# A helical minibinder against Bacteroides GldH

The binder covers a surface of the Bacteroides gliding motility lipoprotein GldH that is made mostly of loops. One stretch carries serines, tyrosines, an alanine and a glutamine. Another holds a lysine and a glycine flanked by glutamates, and a strand adds a further tyrosine.

Target sequence: MISKLRNSIIITLSTLFLFSCENGSVYHSFKHVNPKGWSKHDTLSFEIGLKETAYRYNIRAQIRNLSSYAYQDLYLCIKSNIPDSTIWQTDTIKFQLINKEGEIIGKGWGDLYELSVPYRENILVKPGKYTIKISHEMKDNYLKGINDVGIKVE

Starting binder, 65 residues: ESPYARVHRVLRDPRVPEETKAELRAAFRAAQESAAGRKAFEAVMRRIYAEYYGEEFDINLDDYF

Modelled complex:
């Protein structure tokens, strides 16, 4: 009896830890790119599964740049079929990585600086599988100084 | 190392007076507006780096502004 109760408590506590979300997101992923040269033709693909009944989400696009990044801005091409999996939309998104006073805007640790900006806000999305594709739209064939690109759905 | 990393080092350095940091921010803003501003920014950075770090500031700014 006591060992069964102890085992039930342990299983319950382990289950609670598994359900505890540090940031409360339903999807959060970074993809690494070569900071010595992110190819203009290298398109990152984020596959997002949403299993809840229709719910309102915020989607953030995220960048981790190095201090060696050569520009103040980063232009991304974002193609996605969220919130309607049958309809693709293409957006050019401007990220300001360095402000007009010369400060790196992202939050830093070591030589990495992370910036998170809104991409979609308060959108109603039905359960399903969705795709977000990201490439850079800088003039460089191989863009230096970008380490990771991320998507967060919360 | 980009000029942005060099600027960031100065702006977060507690040994650099706030008046000097304000001068640097203004010079960086001016560098975005004109070639004369870029030359002034280069001069400010060269002075700060020599004075506080004993280092040269020798970055080709053509690709950055």
């Amino acid at each position: 009896m006591i060992s069964k109760l102890r085992n039930s408590i342990i299983i319950t506590l382990s289950t609670l830890f598994l359900f505890s979300c540090e940031n409360g997101s339903v999807y959060h992923s970074f993809k690494h790119v070569n900071p010595k040269g992110w190819s203009k033709h290298d398109t990152l693909s984020f596959e997002i599964g949403l299993k809840e009944t229709a719910y309102r989400y915020n989607i953030r696009a995220q960048i981790r740049n190095l201090s060696s990044y050569a520009y103040q801005d980063l232009y991304l091409c974002i193609k996605s079929n969220i919130p309607d999996s049958t309809i693709w939309q293409t957006d050019t998104i401007k990220f300001q990585l360095i402000n007009k006073e010369g400060e790196i805007i992202g939050k830093g640790w070591g030589d990495l600086y992370e910036l998170s900006v809104p991409y979609r806000e308060n959108i109603l999305v039905k359960p399903g599988k969705y795709t977000i594709k990201i490439s850079h739209e800088m003039k460089d064939n191989y863009l230096k100084g970008i380490n990771d690109v991320g998507i967060k759905v919360e | 190392e980009s000029p942005y990393a060099r600027v960031h080092r100065v702006l977060r350095d507690p040994r650099v007076p706030e008046e000097t940091k304000a001068e640097l921010r203004a010079a960086f803003r001016a560098a975005q507006e004109s070639a004369a501003g870029r030359k002034a920014f280069e001069a400010v950075m060269r002075r700060i780096y020599a004075e506080y770090y004993g280092e040269e500031f020798d970055i080709n700014l053509d690709d950055y502004f």

All structures and binding changes here are computed, and none is measured in the lab. Each variant makes one replacement in the parent, the best design up to that point.

## 1. Leu11 to Met

Leu11, on the binder's first helix, rests against target Glu103. There is reason to expect that Met makes binding weaker. The variant has no reliable docked structure, but a more flexible chain may be a less steady partner for the loop.

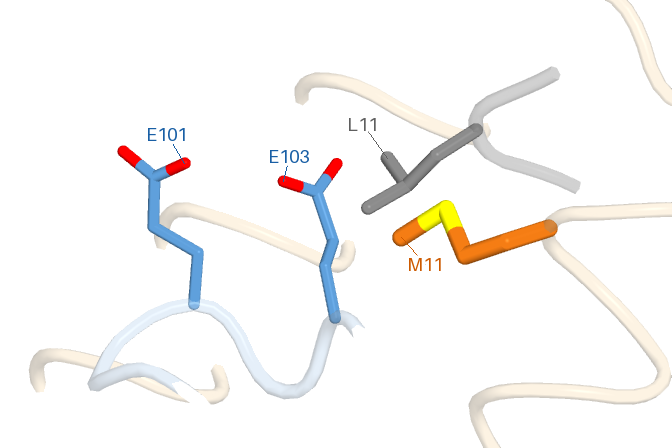
Leu11 to Met beside target Glu101 and Glu103, with the old side chain gray, the new one orange and target residues blue. Throughout, dashed lines are the polar contacts of just the one model drawn; a bond that most other predictions lack is treated as absent in the text.

## 2. His8 to Arg

Binder His8, also on the first helix, lies against target Tyr113. With Arg, predicted binding deteriorates versus the parent. The binding mode becomes uncertain; a long, charged chain plausibly fits here less well than a compact ring.

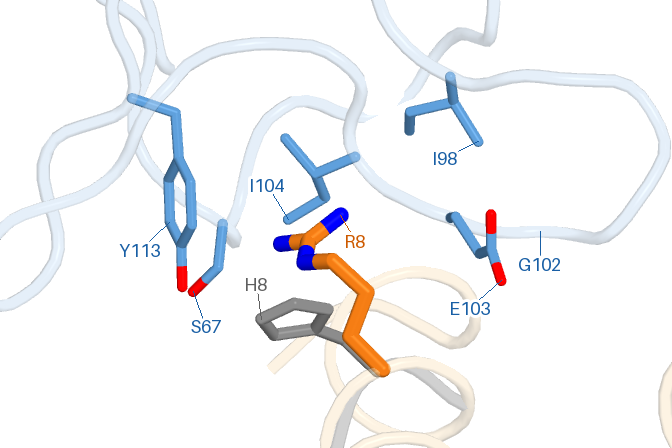
His8 to Arg, laid onto the parent's pose, near target Ser67, Ile104 and Tyr113.

## 3. Arg29 to Lys

Arg29, on the binder's second helix, forms a salt bridge with target Glu101. Lys yields a binder expected to grip less firmly than the parent. Its placement is unresolved. Since the charge is retained, arginine's reach or its broad guanidinium group may matter.

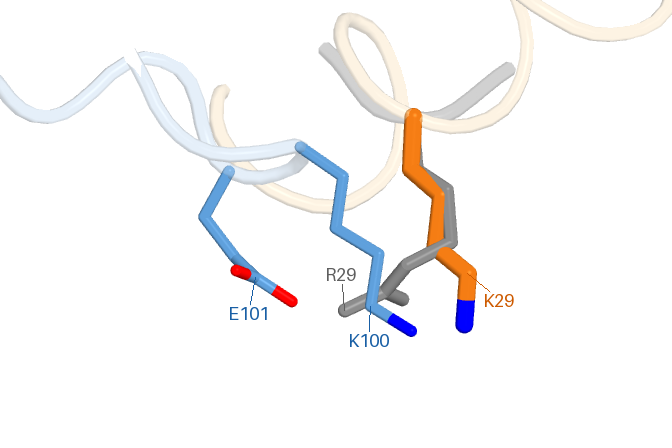
Arg29 to Lys with target Lys100 and Glu101.

## 4. Leu11 to Ile

Ile moves the branch of binder Leu11, which touches target Glu103, closer to the backbone. The computed outcome against the parent is a loss. No dependable complex emerges, though the result suggests that hydrophobicity alone is not enough here.

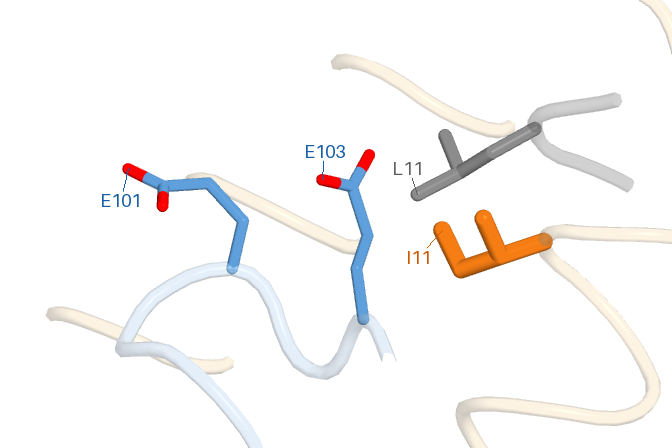
Leu11 to Ile with target Glu101 and Glu103.

## 5. Tyr64 to Leu

Tyr64, in the binder's C-terminal loop, leans on target Ala70. Placing Leu in the parent shifts predicted binding unfavorably. The variant cannot be docked with confidence, so the cause is unclear.

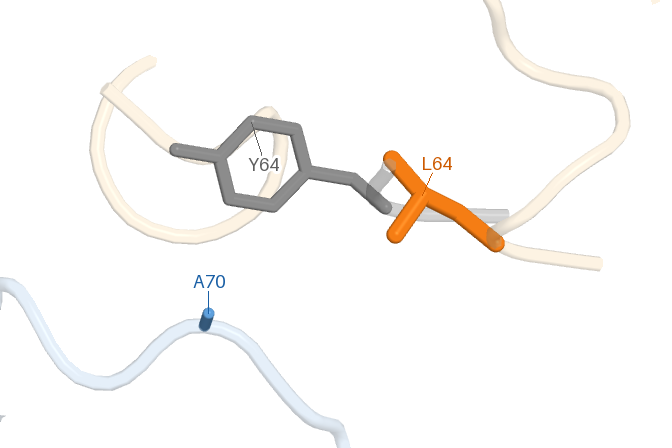
Tyr64 to Leu next to target Ala70.

## 6. Leu11 to Tyr

Tyr puts an aromatic ring where binder Leu11 meets target Glu103. This is expected to make binding much stronger, and the variant becomes the parent.

Tyr11 lies across target Gly102 and Glu103 and hydrogen-bonds to the backbone of Glu101. Elsewhere, binder Tyr4 gains a hydrogen bond to target Gln72, while binder Gln32 loses one to the target's Lys100 backbone. Glycine leaves the main chain exposed, which probably suits a flat ring better than an aliphatic side chain.

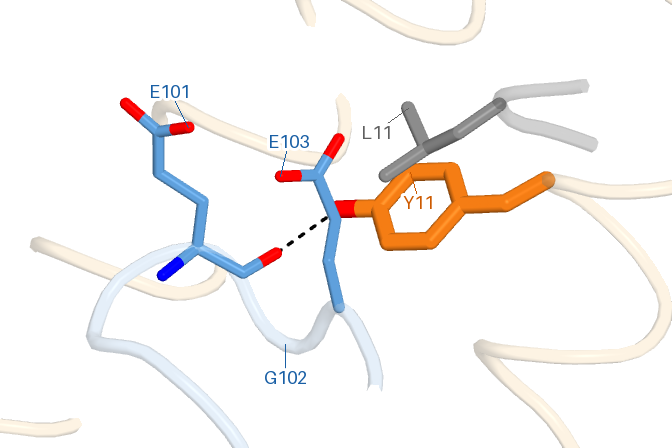
Leu11 to Tyr with target Glu101, Gly102 and Glu103.

## 7. Val7 to Ile

Val7, on the binder's first helix, sits against target Gly102. With Ile, modelled binding deteriorates sharply versus the new parent. No trustworthy arrangement is found, and even one added carbon may be too much so near the target's backbone.

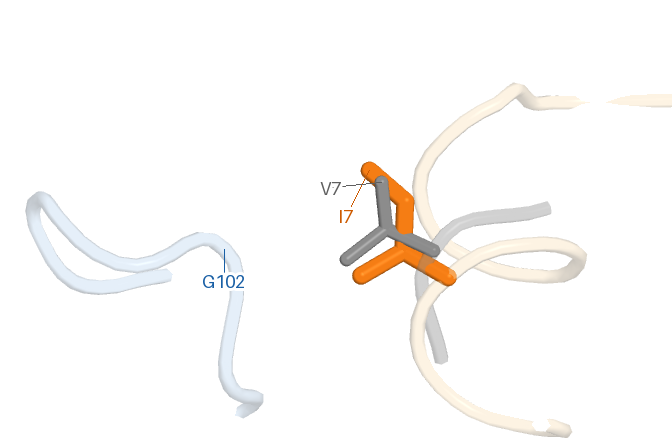
Val7 to Ile facing target Gly102.

## 8. Val7 to Leu

Leu moves the branch of binder Val7 outward at its contact with target Gly102. The resulting binder is predicted to grip far less firmly than the parent. Leu7 still touches Gly102, but binder Tyr4 loses its hydrogen bond to target Gln72 and binder Gln32 regains its bond to the target's Lys100 backbone. The extra bulk seems to nudge the interface out of position.

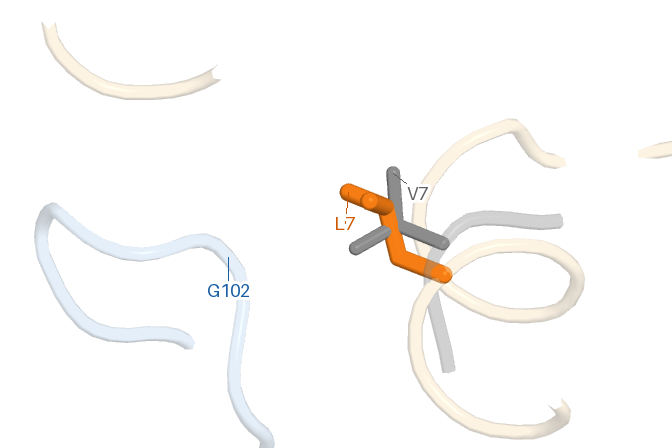
Val7 to Leu facing target Gly102.

## 9. Tyr4 to Gln

Tyr4, early in the binder's first helix, nestles among target Ala70, Tyr71, Gln72 and Ile98 and hydrogen-bonds to Gln72. The computed outcome for Gln is a large loss against the parent. Where this variant sits is uncertain. Gln can hydrogen-bond, but presumably cannot supply the ring's broad packing surface.

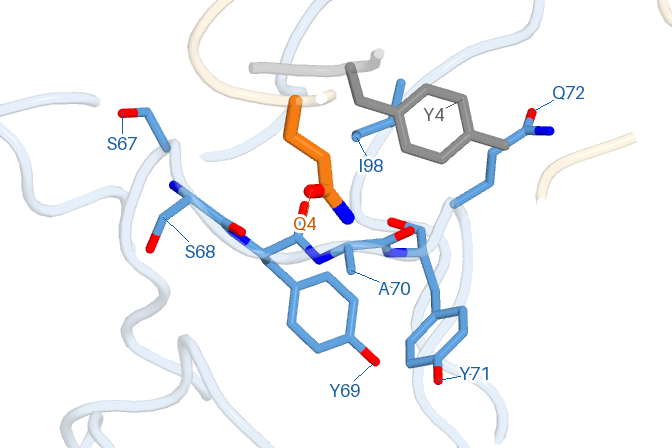
Tyr4 to Gln, laid onto the parent's pose, near target Ala70, Tyr71, Gln72 and Ile98.

## 10. Gln32 to Asn

Gln32, on the binder's second helix, hydrogen-bonds to target Gln72. Asn shifts predicted binding favorably, and this variant, which keeps Tyr11, becomes the parent. Asn32 bonds to the same partner, so the contacts do not explain the gain. A shorter amide may simply have less freedom to lose on binding.

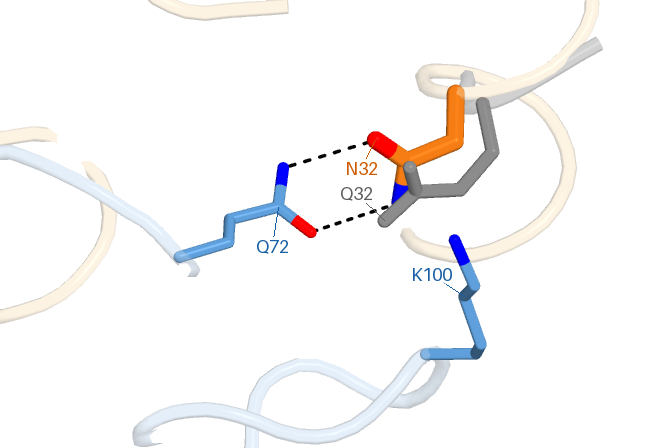
Gln32 to Asn with target Gln72 and Lys100.

## 11. Val7 to Asn

Asn brings a polar group to binder Val7's place against target Gly102. There is reason to expect much weaker binding than the parent's. Asn7 only grazes target Glu101 and Gly102, suggesting that an amide cannot reproduce valine's snug nonpolar fit.

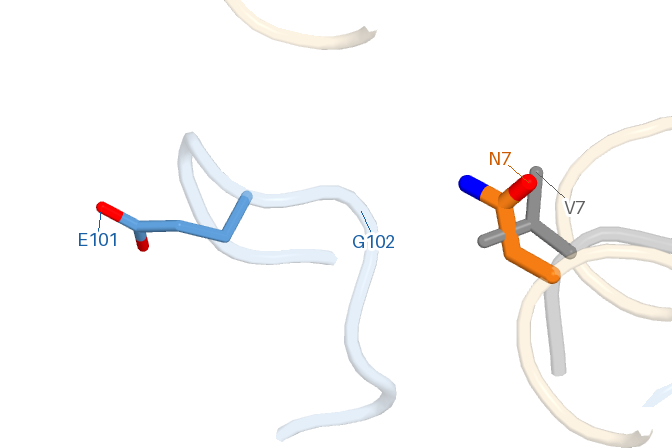
Val7 to Asn with target Glu101 and Gly102.

## 12. Arg25 to Lys

Arg25, on the binder's second helix, touches target Glu101 and forms a salt bridge with Glu103. With Lys, predicted binding holds steady, and the parent is kept. Lys25 retains the salt bridge and lies against both glutamates, so either positive side chain appears to serve.

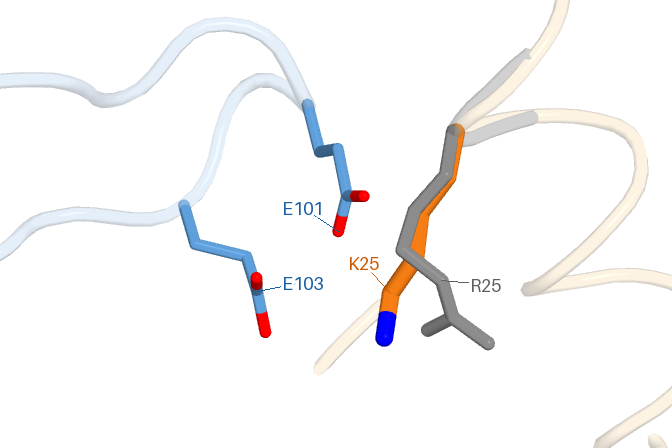
Arg25 to Lys with target Glu101 and Glu103.

## 13. Tyr11 to Phe

Binder Tyr11 covers target Gly102 and Glu103 and hydrogen-bonds to the Glu101 backbone. Phe yields a binder expected to grip about as firmly as the parent, which keeps Tyr11. The hydrogen bond disappears while the packing remains, implying that the ring provides most of the benefit.

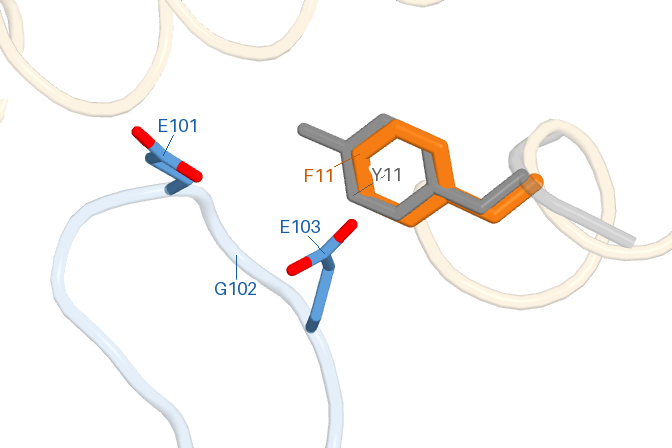
Tyr11 to Phe with target Glu101, Gly102 and Glu103.

## 14. Phe28 to Ser

Phe28, on the binder's second helix, now spans both target loops, touching Gln72, Lys100, Glu101 and Gly102. The computed outcome for Ser is a heavy loss against the parent. The complex is poorly defined, and so small a side chain probably leaves a gap.

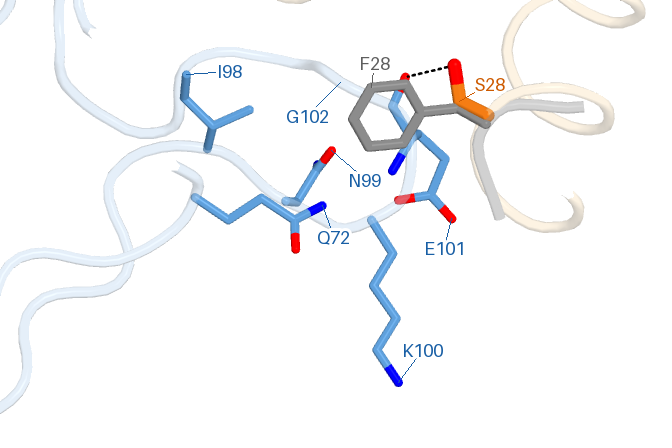
Phe28 to Ser with target Gln72 and the Ile98 to Gly102 stretch.

## 15. Phe28 to Thr

Thr puts a small, branched residue where binder Phe28 bridges target Gln72 and the Lys100 to Gly102 stretch. It shifts predicted binding far below the parent's. Thr28 reaches only Glu101. Binder Tyr4 lets go of target Ala70, and binder Arg29 of target Lys100. A new hydrogen bond from binder Asn32 to the Lys100 backbone apparently cannot offset the missing packing.

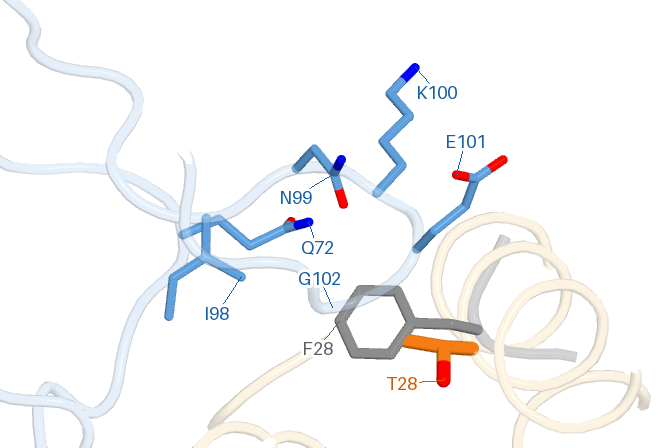
Phe28 to Thr with target Gln72, Lys100, Glu101 and Gly102.

## 16. Phe28 to Arg

Arg offers length and charge where binder Phe28 meets target Gln72, Lys100, Glu101 and Gly102. Binding is expected to be much weaker than the parent's. No convincing docking results, but bulk without a rigid, nonpolar face seems insufficient, even beside a glutamate.

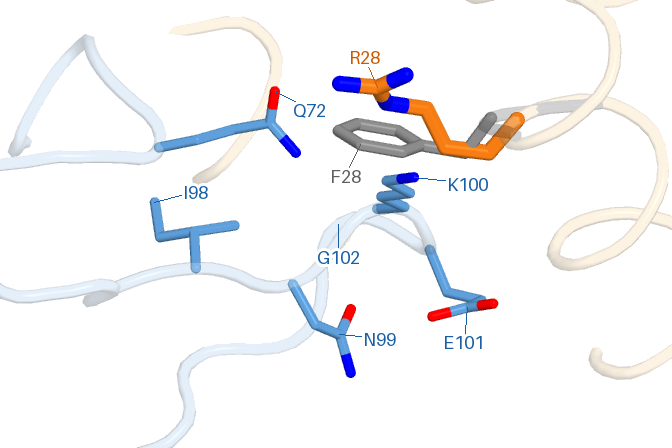
Phe28 to Arg with target Gln72, Lys100, Glu101 and Gly102.

## 17. His8 to Leu

In the current parent, binder His8 touches target Ser67, Ile104 and Tyr113 and hydrogen-bonds to Tyr113. With Leu, modelled binding deteriorates greatly. Leu8 keeps only Ile104, and binder Val7 loses contact with target Gly102. Together with the Arg result, this suggests a need for a compact ring that can hydrogen-bond.

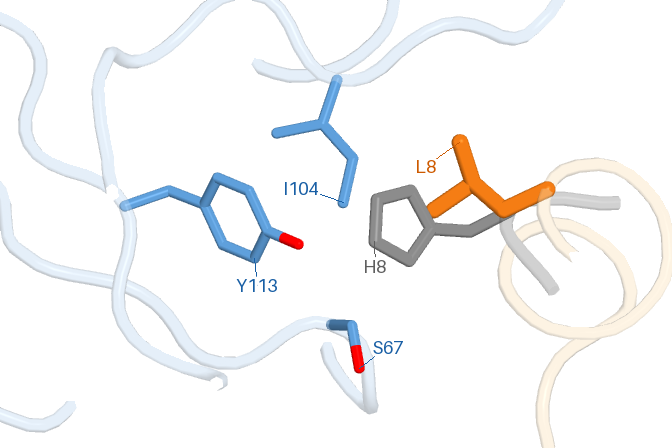
His8 to Leu with target Ser67, Ile104 and Tyr113.

## 18. Ala5 to Ser

Ala5, on the binder's first helix, just brushes target Ser67 and Ser68. Ser yields a binder predicted to hold about as firmly as the parent, and is not carried forward. Ser5 is equally marginal, so its hydroxyl probably has little to engage.

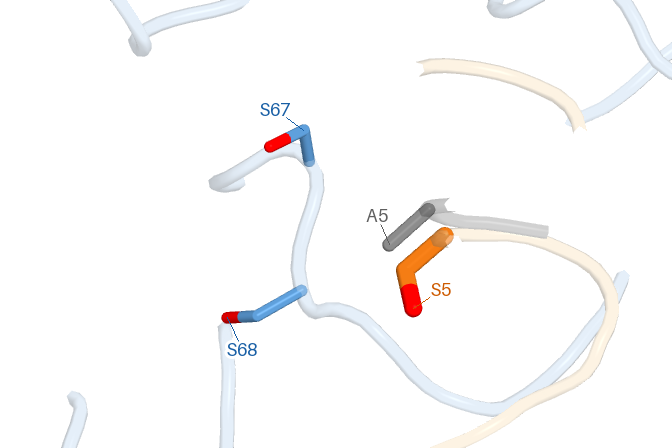
Ala5 to Ser near target Ser67 and Ser68.

## 19. Phe28 to Tyr

Tyr adds a hydroxyl to binder Phe28, whose ring contacts target Gln72, Lys100, Glu101 and Gly102. The computed outcome against the parent is a loss, though milder than with Ser, Thr or Arg. Tyr28 still rests on Lys100, Glu101 and Gly102 and hydrogen-bonds to Gln72, while binder Tyr4 loses its own bond to Gln72. The tyrosines may compete for that partner.

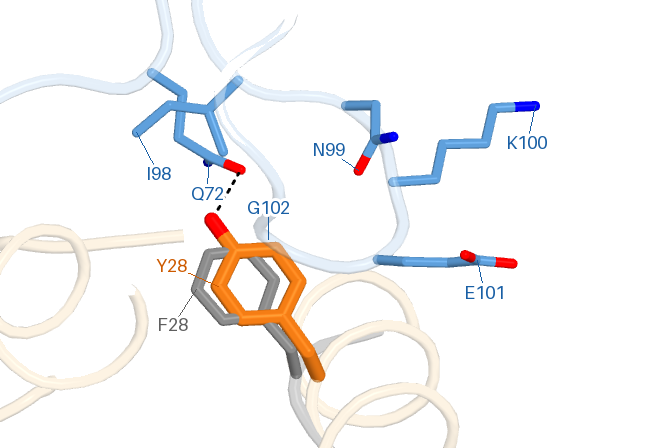
Phe28 to Tyr with target Gln72, Lys100, Glu101 and Gly102.

## The final design and what GldH wants

The best design carries Leu11 to Tyr and Gln32 to Asn. It has a confidently modelled interface and is predicted to bind far better than the starting binder.

Final sequence: ESPYARVHRVYRDPRVPEETKAELRAAFRAANESAAGRKAFEAVMRRIYAEYYGEEFDINLDDYF

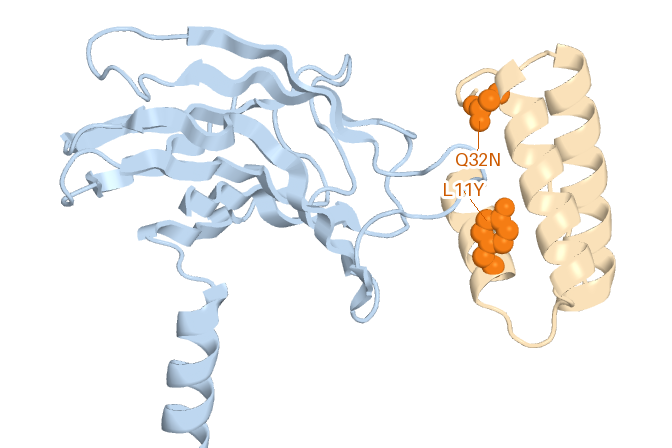
The whole final complex, with the target pale blue, the binder pale orange and side chains that differ from the start as orange spheres.

The predictions favor close, largely aromatic packing around target Gly102: Tyr or Phe at binder position 11, Phe at 28 and the small Val at 7. Along the first helix, they favor Tyr4 against the target's Ala70 to Gln72 stretch and His8 against target Tyr113. On the second, they prefer Asn32 to Gln as a partner for target Gln72, and accept Arg or Lys at 25 opposite target Glu103, but prefer Arg at 29 opposite target Glu101. Binder position 5 tolerates Ala or Ser.

They disfavor larger or polar residues at binder position 7, aliphatic ones at 11, and giving up the rings at 4, 8, 28 or, in the starting design, 64. Even an added hydrogen bond, as with Tyr28, can come with weaker predicted binding when an existing one is lost.